The target is ferrous iron transport protein A from Betaproteobacteria.

Target sequence: MAADPLHFPLPLAALDVPLRVVRLTASGNACERLAGMGLFPGCEVRLTQRQGGNLVVAVGNSRLALGRGLAQQVLVTSEPLSNSPEQS

Starting nanobody, numbered sequentially rather than by an antibody scheme: EVQLVESGGRLVRTGGSLRLSCAASGFTFSRGIVGWFRQAPGKEREVVAAINTLYDDTWHADFVKGRFTISRDNAKNTVYLQMNSLKPEDTAVYYCAAPSLSSSGTSYGPAYWGQGTQVTVSS

Predicted starting complex, target first:
């Protein structure tokens, strides 16, 4: 039986583990805010700090402070996204 | 060999309660994410609740908030889903799942999924 990819909300991730954004469950302005911060499908992220209701997320060379409400609308996975396999 | 086994699903009446269990063998839930998912006939699988066992941080989907509670018992290496005030809309196969974490703790590996347990809520 083939395993389905496991997606989970960003706030539940282990610290300092490479993750990839699968999709945003937010719509409208919230989605644009996340994308403007560099959080969009396919990007790599790491959760670097967790302090109650606030999170610090590394995206490339930047660190973003996110409230839990916004962060939980970012679904992530540790599995590679199978967009288009390398042609061989 | 790693296995997750769900149990506790059965037929119940509307308003009833059930507790589902997810027992692991071949690894320990002590430092990871465990989620409960469900799939009703003709619908996509959806996340119901999740727990990060390192921090005891829990999350519940809005459609079950106040009715379902995820919990764990490290001594039994088991995660539970307490389901109260059941509605016919809760009828589904319920799955537990967990990503593997590398021995160094620096990466997640493939996810493990259970076989599922059927919950049926009659009118």
């Amino acid at each position: 039986m083939a395993a389905d990819p496991l997606h989970f909300p960003l706030p539940l991730a282990a610290l300092d583990v490479p993750l990839r954004v699968v999709r945003l469950t937010a719509s409208g302005n919230a989605c644009e805010r996340l994308a403007g911060m560099g959080l969009f499908p396919g990007c790599e992220v790491r959760l670097t700090q967790r302090q109650g209701g606030n999170l610090v997320v590394a995206v490339g060379n930047s660190r973003l402070a996110l409230g839990r409400g916004l962060a939980q609308q970012v679904l992530v996975t540790s599995e590679p996204l199978s967009n288009s396999p390398e042609q061989s | 060999e790693v296995q997750l086994v769900e149990s506790g699903g059965r037929l119940v009446r509307t308003g009833g309660s059930l507790r589902l269990s997810c027992a692991a063998s071949g690894f320990t839930f002590s430092r990871g994410i465990v989620g409960w998912f469900r799939q009703a006939p003709g619908k996509e699988r959806e996340v119901v609740a999740a727990i990060n066992t390192l921090y005891d941080d829990t999350w519940h989907a809005d459609f079950v908030k106040g009715r379902f509670t995820i919990s764990r018992d490290n001594a039994k290496n088991t995660v539970y889903l307490q389901m109260n005030s059941l509605k016919p809309e809760d009828t589904a196969v319920y799955y537990c799942a967990a990503p593997s974490l590398s021995s160094s703790g620096t990466s997640y590996g493939p996810a493990y999924w259970g076989q599922g347990t059927q919950v049926t809520v009659s009118s």

All structures and binding effects described here are computed predictions, not measurements.

## Round 1

What does A97Y/S107L do to affinity for the target?

Prediction: It reduces it, so the starting design remains the incumbent, the best so far. In CDR3, Ala97 and Ser107 only graze target Leu6 and Val17, respectively. The variant cannot be placed reliably; a larger side chain may not fit, but neither mutation can be singled out.

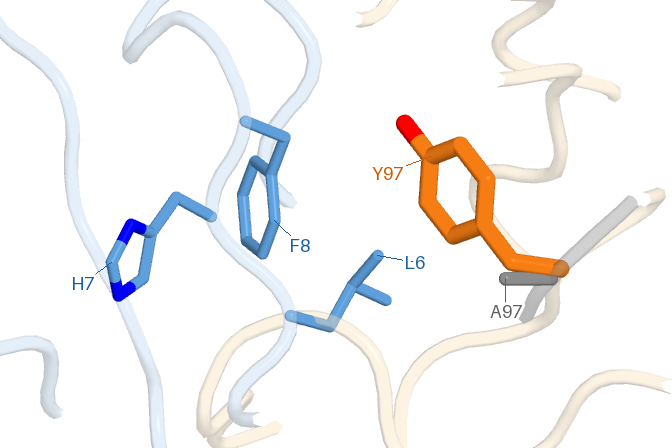
A97Y laid onto the earlier pose, with the old side chain gray, the new one orange, and target Leu6, His7 and Phe8 blue. Dashes in these pictures mark polar contacts in a single prediction; a bond that most other predictions lack is treated as absent in the text.

## Round 2

Would the Y55I variant bind more weakly than the incumbent, or more strongly?

Prediction: More strongly, and Y55I is kept. Tyr55 in CDR2 packs against target Arg50 and hydrogen-bonds to it. Isoleucine retains only the packing, which suggests that the bond is dispensable and a smaller nonpolar side chain suits this spot.

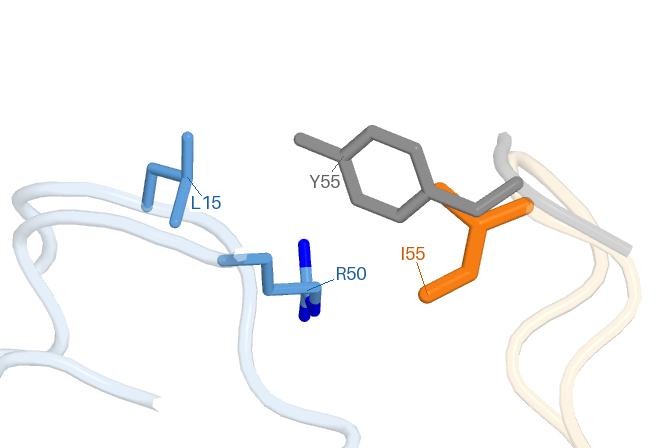
Y55I beside target Leu15 and Arg50.

## Round 3

After T58E/A111G, how well does the nanobody bind?

Prediction: Probably better than before, and both mutations carry forward. CDR2 position 58 keeps its backbone hydrogen bond to target Arg68. In CDR3, Ala111 packs against target Leu6, whereas glycine only brushes Leu6 and Glu79. Binder Ala97 now packs against Leu6, although binder Glu44 comes near the like-charged target Asp4. Neither mutation can take sole credit.

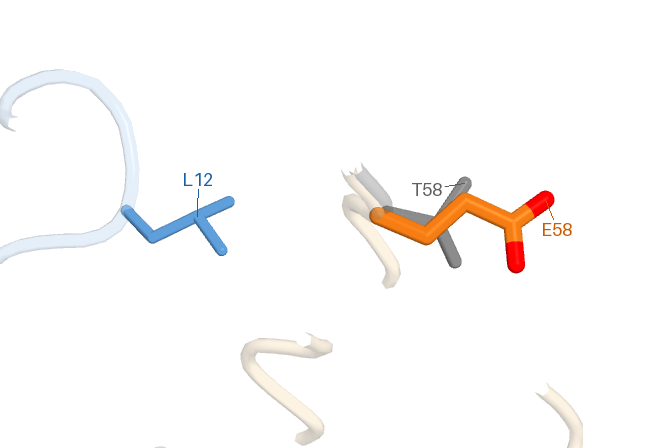
T58E with target Leu12.

## Round 4

Would swapping the incumbent for the I55T/W59L variant improve binding?

Prediction: No, it is a large setback. In CDR2, Ile55 rests against target Arg50, and Trp59 against target Pro9, Gln72 and Leu75. No dependable pose emerges for the variant, perhaps because both replacements offer less nonpolar surface.

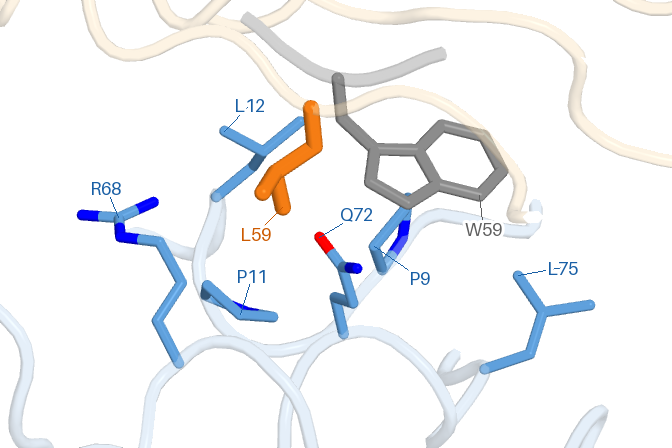
W59L among target Pro9, Gln72 and Leu75.

## Round 5

What is D57Y likely to do to binding?

Prediction: Diminish it sharply. Asp57 in CDR2 forms a salt bridge with target Arg68 and packs against target Leu12. The variant's binding mode is uncertain, but a bulky, neutral tyrosine cannot reproduce that charge pair.

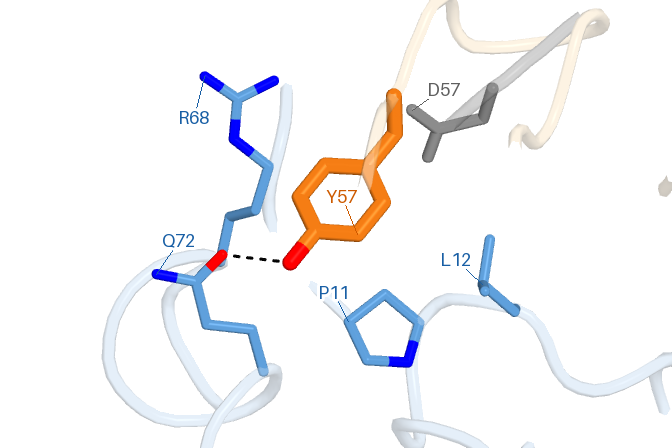
D57Y near target Leu12 and Arg68.

## Round 6

What does E58A do to affinity?

Prediction: It leaves it about the same, so the incumbent keeps Glu58. Alanine makes the same hydrogen bond to target Arg68 through its backbone, suggesting that the glutamate side chain contributes little.

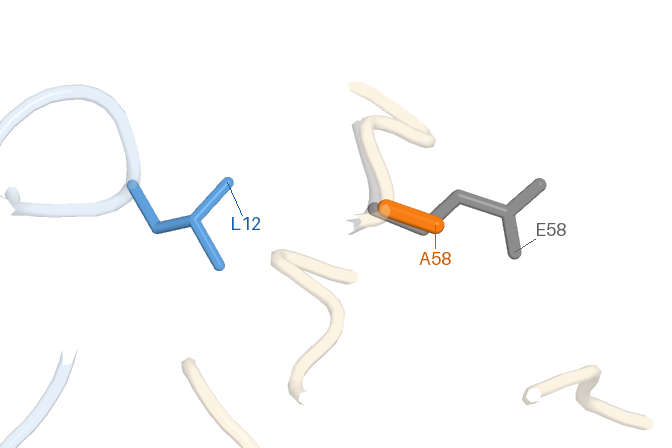
E58A with target Leu12.

## Round 7

Would the P99I variant bind more weakly or more strongly than the incumbent?

Prediction: More strongly, and it becomes the incumbent. Both residues at this CDR3 position pack against target Leu6, and binder Leu101 gains contact with target Ala14. Replacing the rigid proline may let the loop settle more closely.

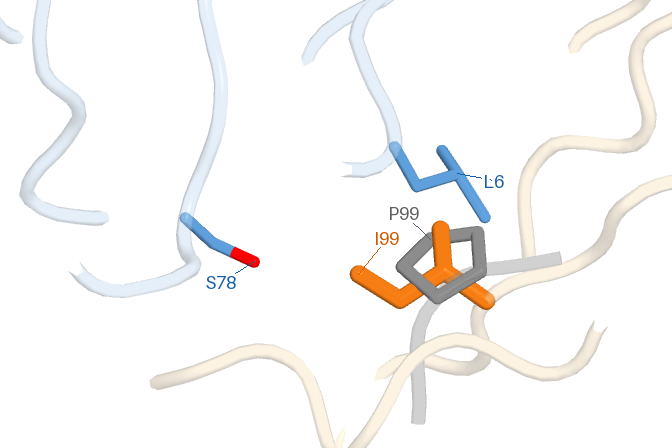
P99I beside target Leu6 and Ser78.

## Round 8

After W59F/I99F, how well does the nanobody bind?

Prediction: Probably far less well. Binder Trp59 lies against target Pro9 and Gln72, and binder Ile99 against target Leu6. The variant has no convincing pose. Phenylalanine could be too small at 59, too bulky at 99, or both.

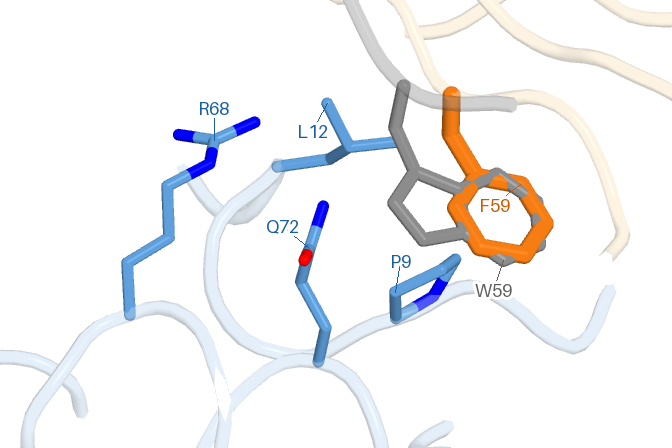
W59F near target Pro9 and Gln72.

## Round 9

Would adopting A50M/Y108F improve on the incumbent?

Prediction: No, it is a major setback. In CDR3, Phe108 preserves tyrosine's packing against target Phe8, Val17, Leu19 and Ser78, but loses the hydrogen bond to the target's Ala14 backbone. In CDR2, Ala50 skims target Leu12, while methionine reaches target Leu6 and Phe8.

The framework changes its contacts too: Trp113 gains a hydrogen bond to the backbone of target Asp4, but Phe37 and Val47 lose target His7, and Val47 also loses target Leu75. The missing hydroxyl or crowding by methionine could be responsible.

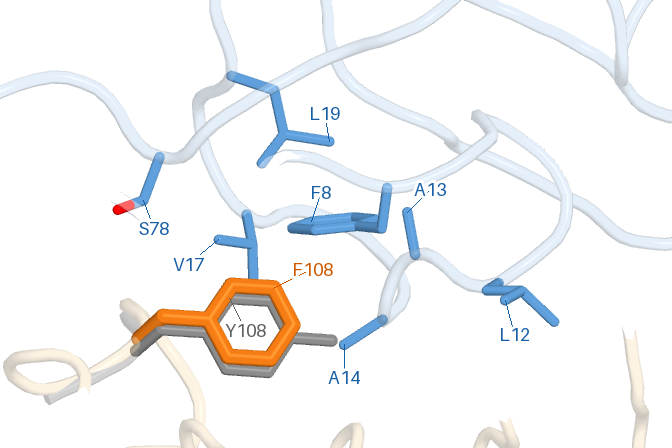
Y108F among target Phe8, Ala14, Val17, Leu19 and Ser78.

## Round 10

What is W59S likely to do to binding?

Prediction: Diminish it greatly. Serine is probably too small to replace tryptophan's packing against target Pro9 and Gln72, and the variant cannot be positioned with confidence. This single mutation points to binder Trp59 as important in itself.

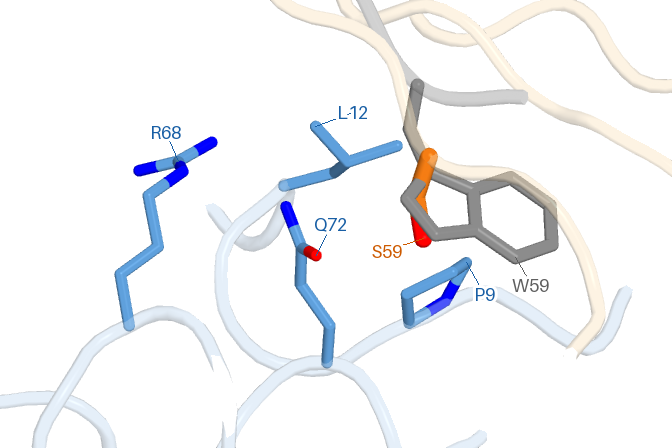
W59S near target Pro9 and Gln72.

## Round 11

What does I33F do to affinity?

Prediction: It reduces it sharply. Ile33 in CDR1 packs against target Phe8 and Leu12, and phenylalanine adds target Leu6. However, binder Val47 loses target Leu75, and binder Glu58 and Gly111 lose their backbone hydrogen bonds to target Arg68 and Glu79. The ring may nudge the partners out of alignment.

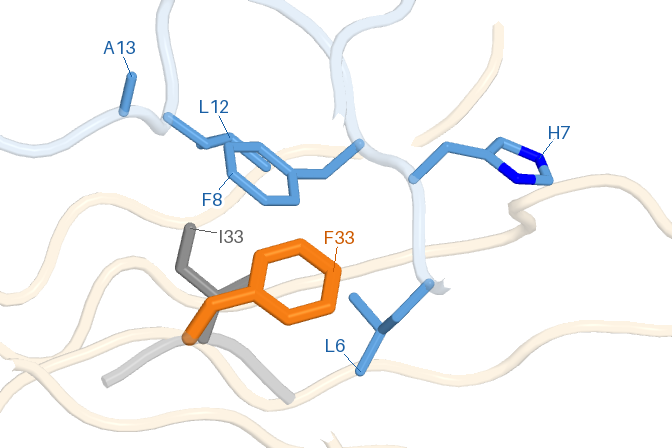
I33F beside target Leu6, Phe8 and Leu12.

## Round 12

Would the I99P/G105Y variant bind more weakly or more strongly than the incumbent?

Prediction: More weakly. Proline still meets target Leu6, but binder Leu101 loses target Ala14, reversing the gain of round 7, even as binder Tyr108 picks up packing there. In CDR3, Gly105 grazes target Leu15 and Val17, while tyrosine finds no steady partner. The proline may account for the decline.

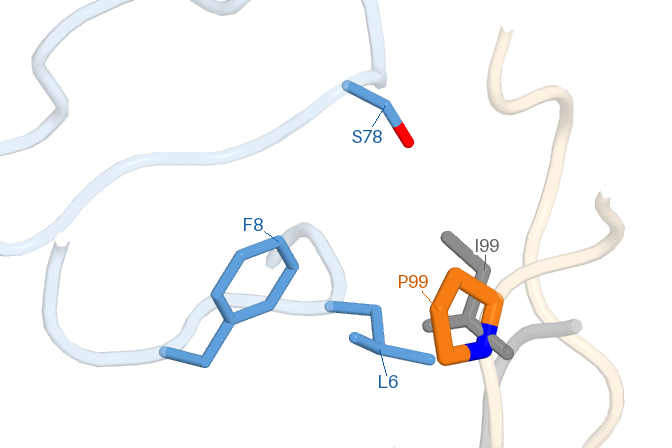
I99P with target Leu6, Phe8 and Ser78.

## Round 13

After D57N, how well does the nanobody bind?

Prediction: Probably far less well. Asparagine keeps the packing against target Leu12 but loses the salt bridge to target Arg68, and binder Glu58 loses its backbone bond to that arginine. Since the size hardly changes, the negative charge appears to be what matters, consistent with D57Y.

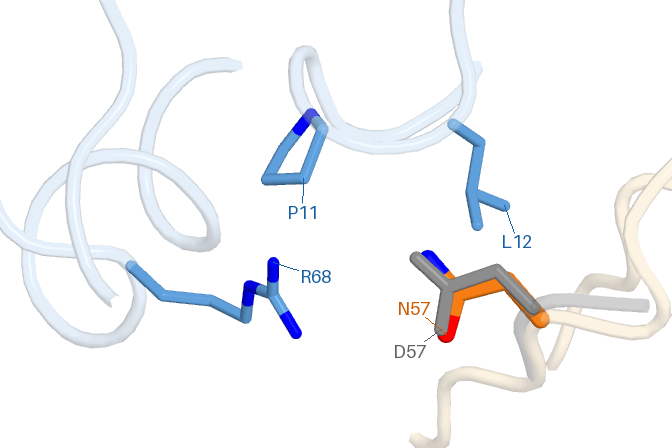
D57N near target Pro11, Leu12 and Arg68.

## Round 14

Would replacing the incumbent with the E58I/I99P variant improve binding?

Prediction: No, it is a large setback. Binder position 58 retains its backbone bond to target Arg68, and position 99 its packing against target Leu6. Proline is already disfavored, but these contacts do not explain so large a drop.

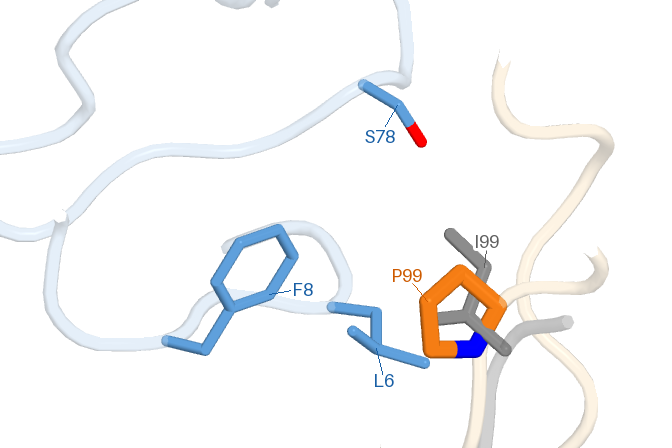
I99P beside target Leu6, Phe8 and Ser78.

## Round 15

What is G111K likely to do to binding?

Prediction: Diminish it. Lysine trades the incumbent's backbone hydrogen bond to target Glu79 for a salt bridge with that residue and packing against it and target Leu6. Despite the added contacts, glycine's small size or flexibility may suit this position better.

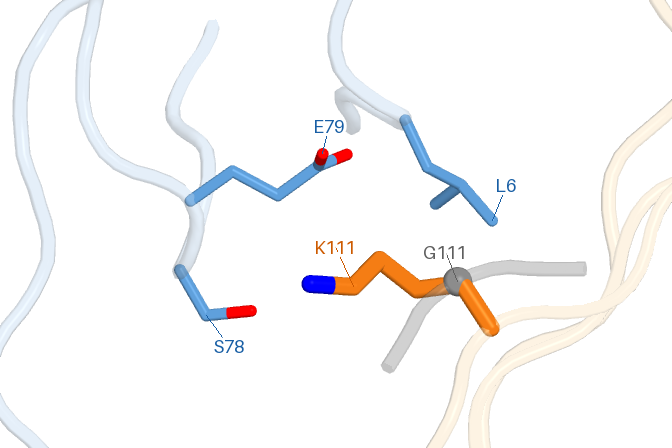
G111K near target Leu6, Ser78 and Glu79.

## Round 16

What does N52V do to affinity?

Prediction: It reduces it greatly. Asn52 in CDR2 packs against target Leu12 and hydrogen-bonds to its backbone. Valine's side chain cannot make that bond, which may be why no reliable pose is found.

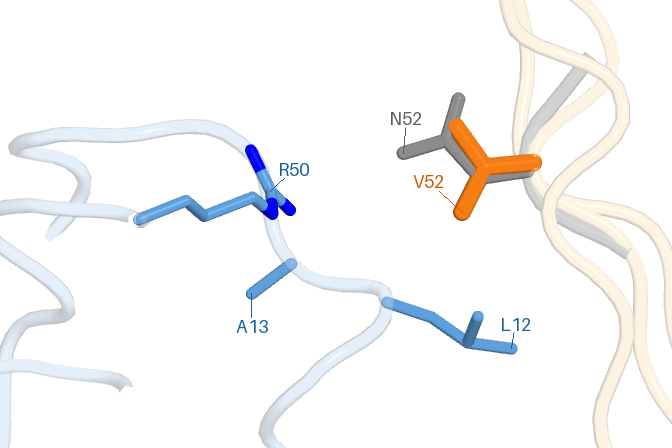
N52V laid onto the earlier pose, with target Leu12, Ala13 and Arg50.

## Round 17

Would the L101W variant bind more weakly or more strongly than the incumbent?

Prediction: More weakly. At this CDR3 position, tryptophan packs against target Ala14 as leucine does, and binder Tyr108 gains packing there too. The contacts offer no clear reason for the decline.

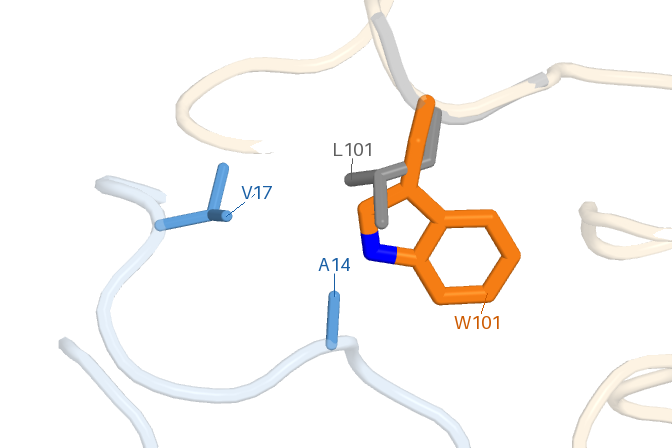
L101W beside target Ala14 and Val17.

## Round 18

After I99K/T106V, how well does the nanobody bind?

Prediction: Probably far less well. Unlike the closely packed Ile99, lysine only brushes target Leu6 and Ser78. The light contacts of CDR3 position 106 shift from target Asp16, Val17 and Pro18 to Ala14, Leu15 and Val17. Binder Ile33 and Ala97 lose target Leu12 and Leu6, respectively, and binder Tyr108 loses its hydrogen bond. A charge beside nonpolar Leu6 is a plausible cause, though T106V may contribute.

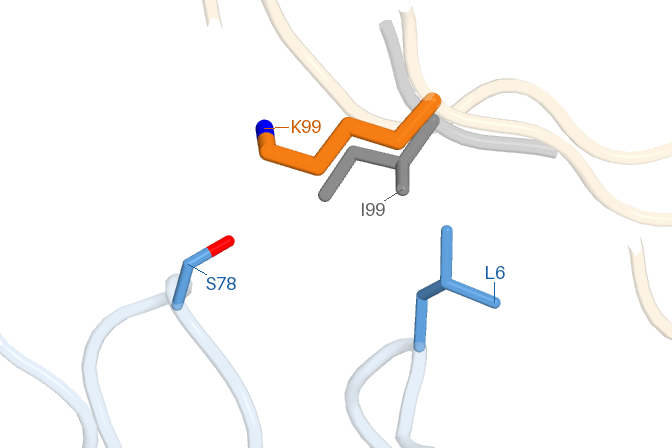
I99K near target Leu6 and Ser78.

## What this target wants

The best design of the series carries Y55I/T58E/P99I/A111G. It is predicted to bind far better than the start, with moderate confidence in the modelled interface.

Final sequence: EVQLVESGGRLVRTGGSLRLSCAASGFTFSRGIVGWFRQAPGKEREVVAAINTLIDDEWHADFVKGRFTISRDNAKNTVYLQMNSLKPEDTAVYYCAAISLSSSGTSYGPGYWGQGTQVTVSS

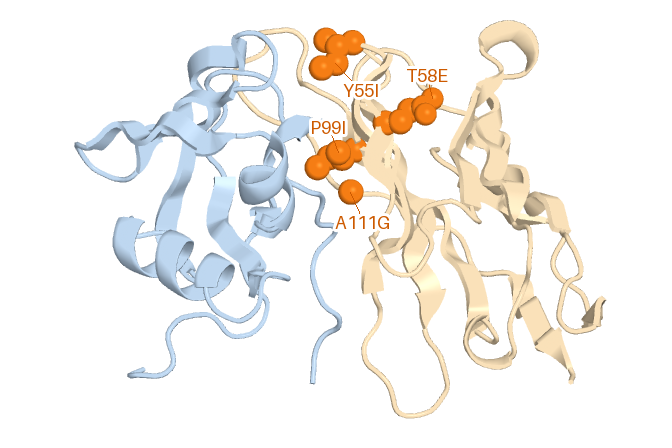
The final complex, with the target pale blue, the binder pale orange and the side chains that differ from the start as orange spheres.

The predictions favor a close nonpolar fit around target Leu6, Phe8 and Leu12, supplied by binder Ile33, Phe37, Ala97, Ile99 and Trp113. They also favor binder Trp59 against target Pro9 and Gln72, binder Leu101 against target Ala14, and isoleucine over tyrosine at binder position 55.

The best-supported polar needs are binder Asp57, whose negative charge meets target Arg68, and binder Asn52, which bonds to the target's Leu12 backbone. Binder Tyr108 and Gly111 also look worth keeping, although the tyrosine's hydroxyl is never tested alone. Binder position 58 bonds through its backbone and accepts glutamate or alanine.

In the binder, the predictions argue against neutralizing 57, shrinking 59, removing the amide at 52, restoring proline at 99, or adding bulk at 33, 101 or 111, even when the larger side chain brings new contacts.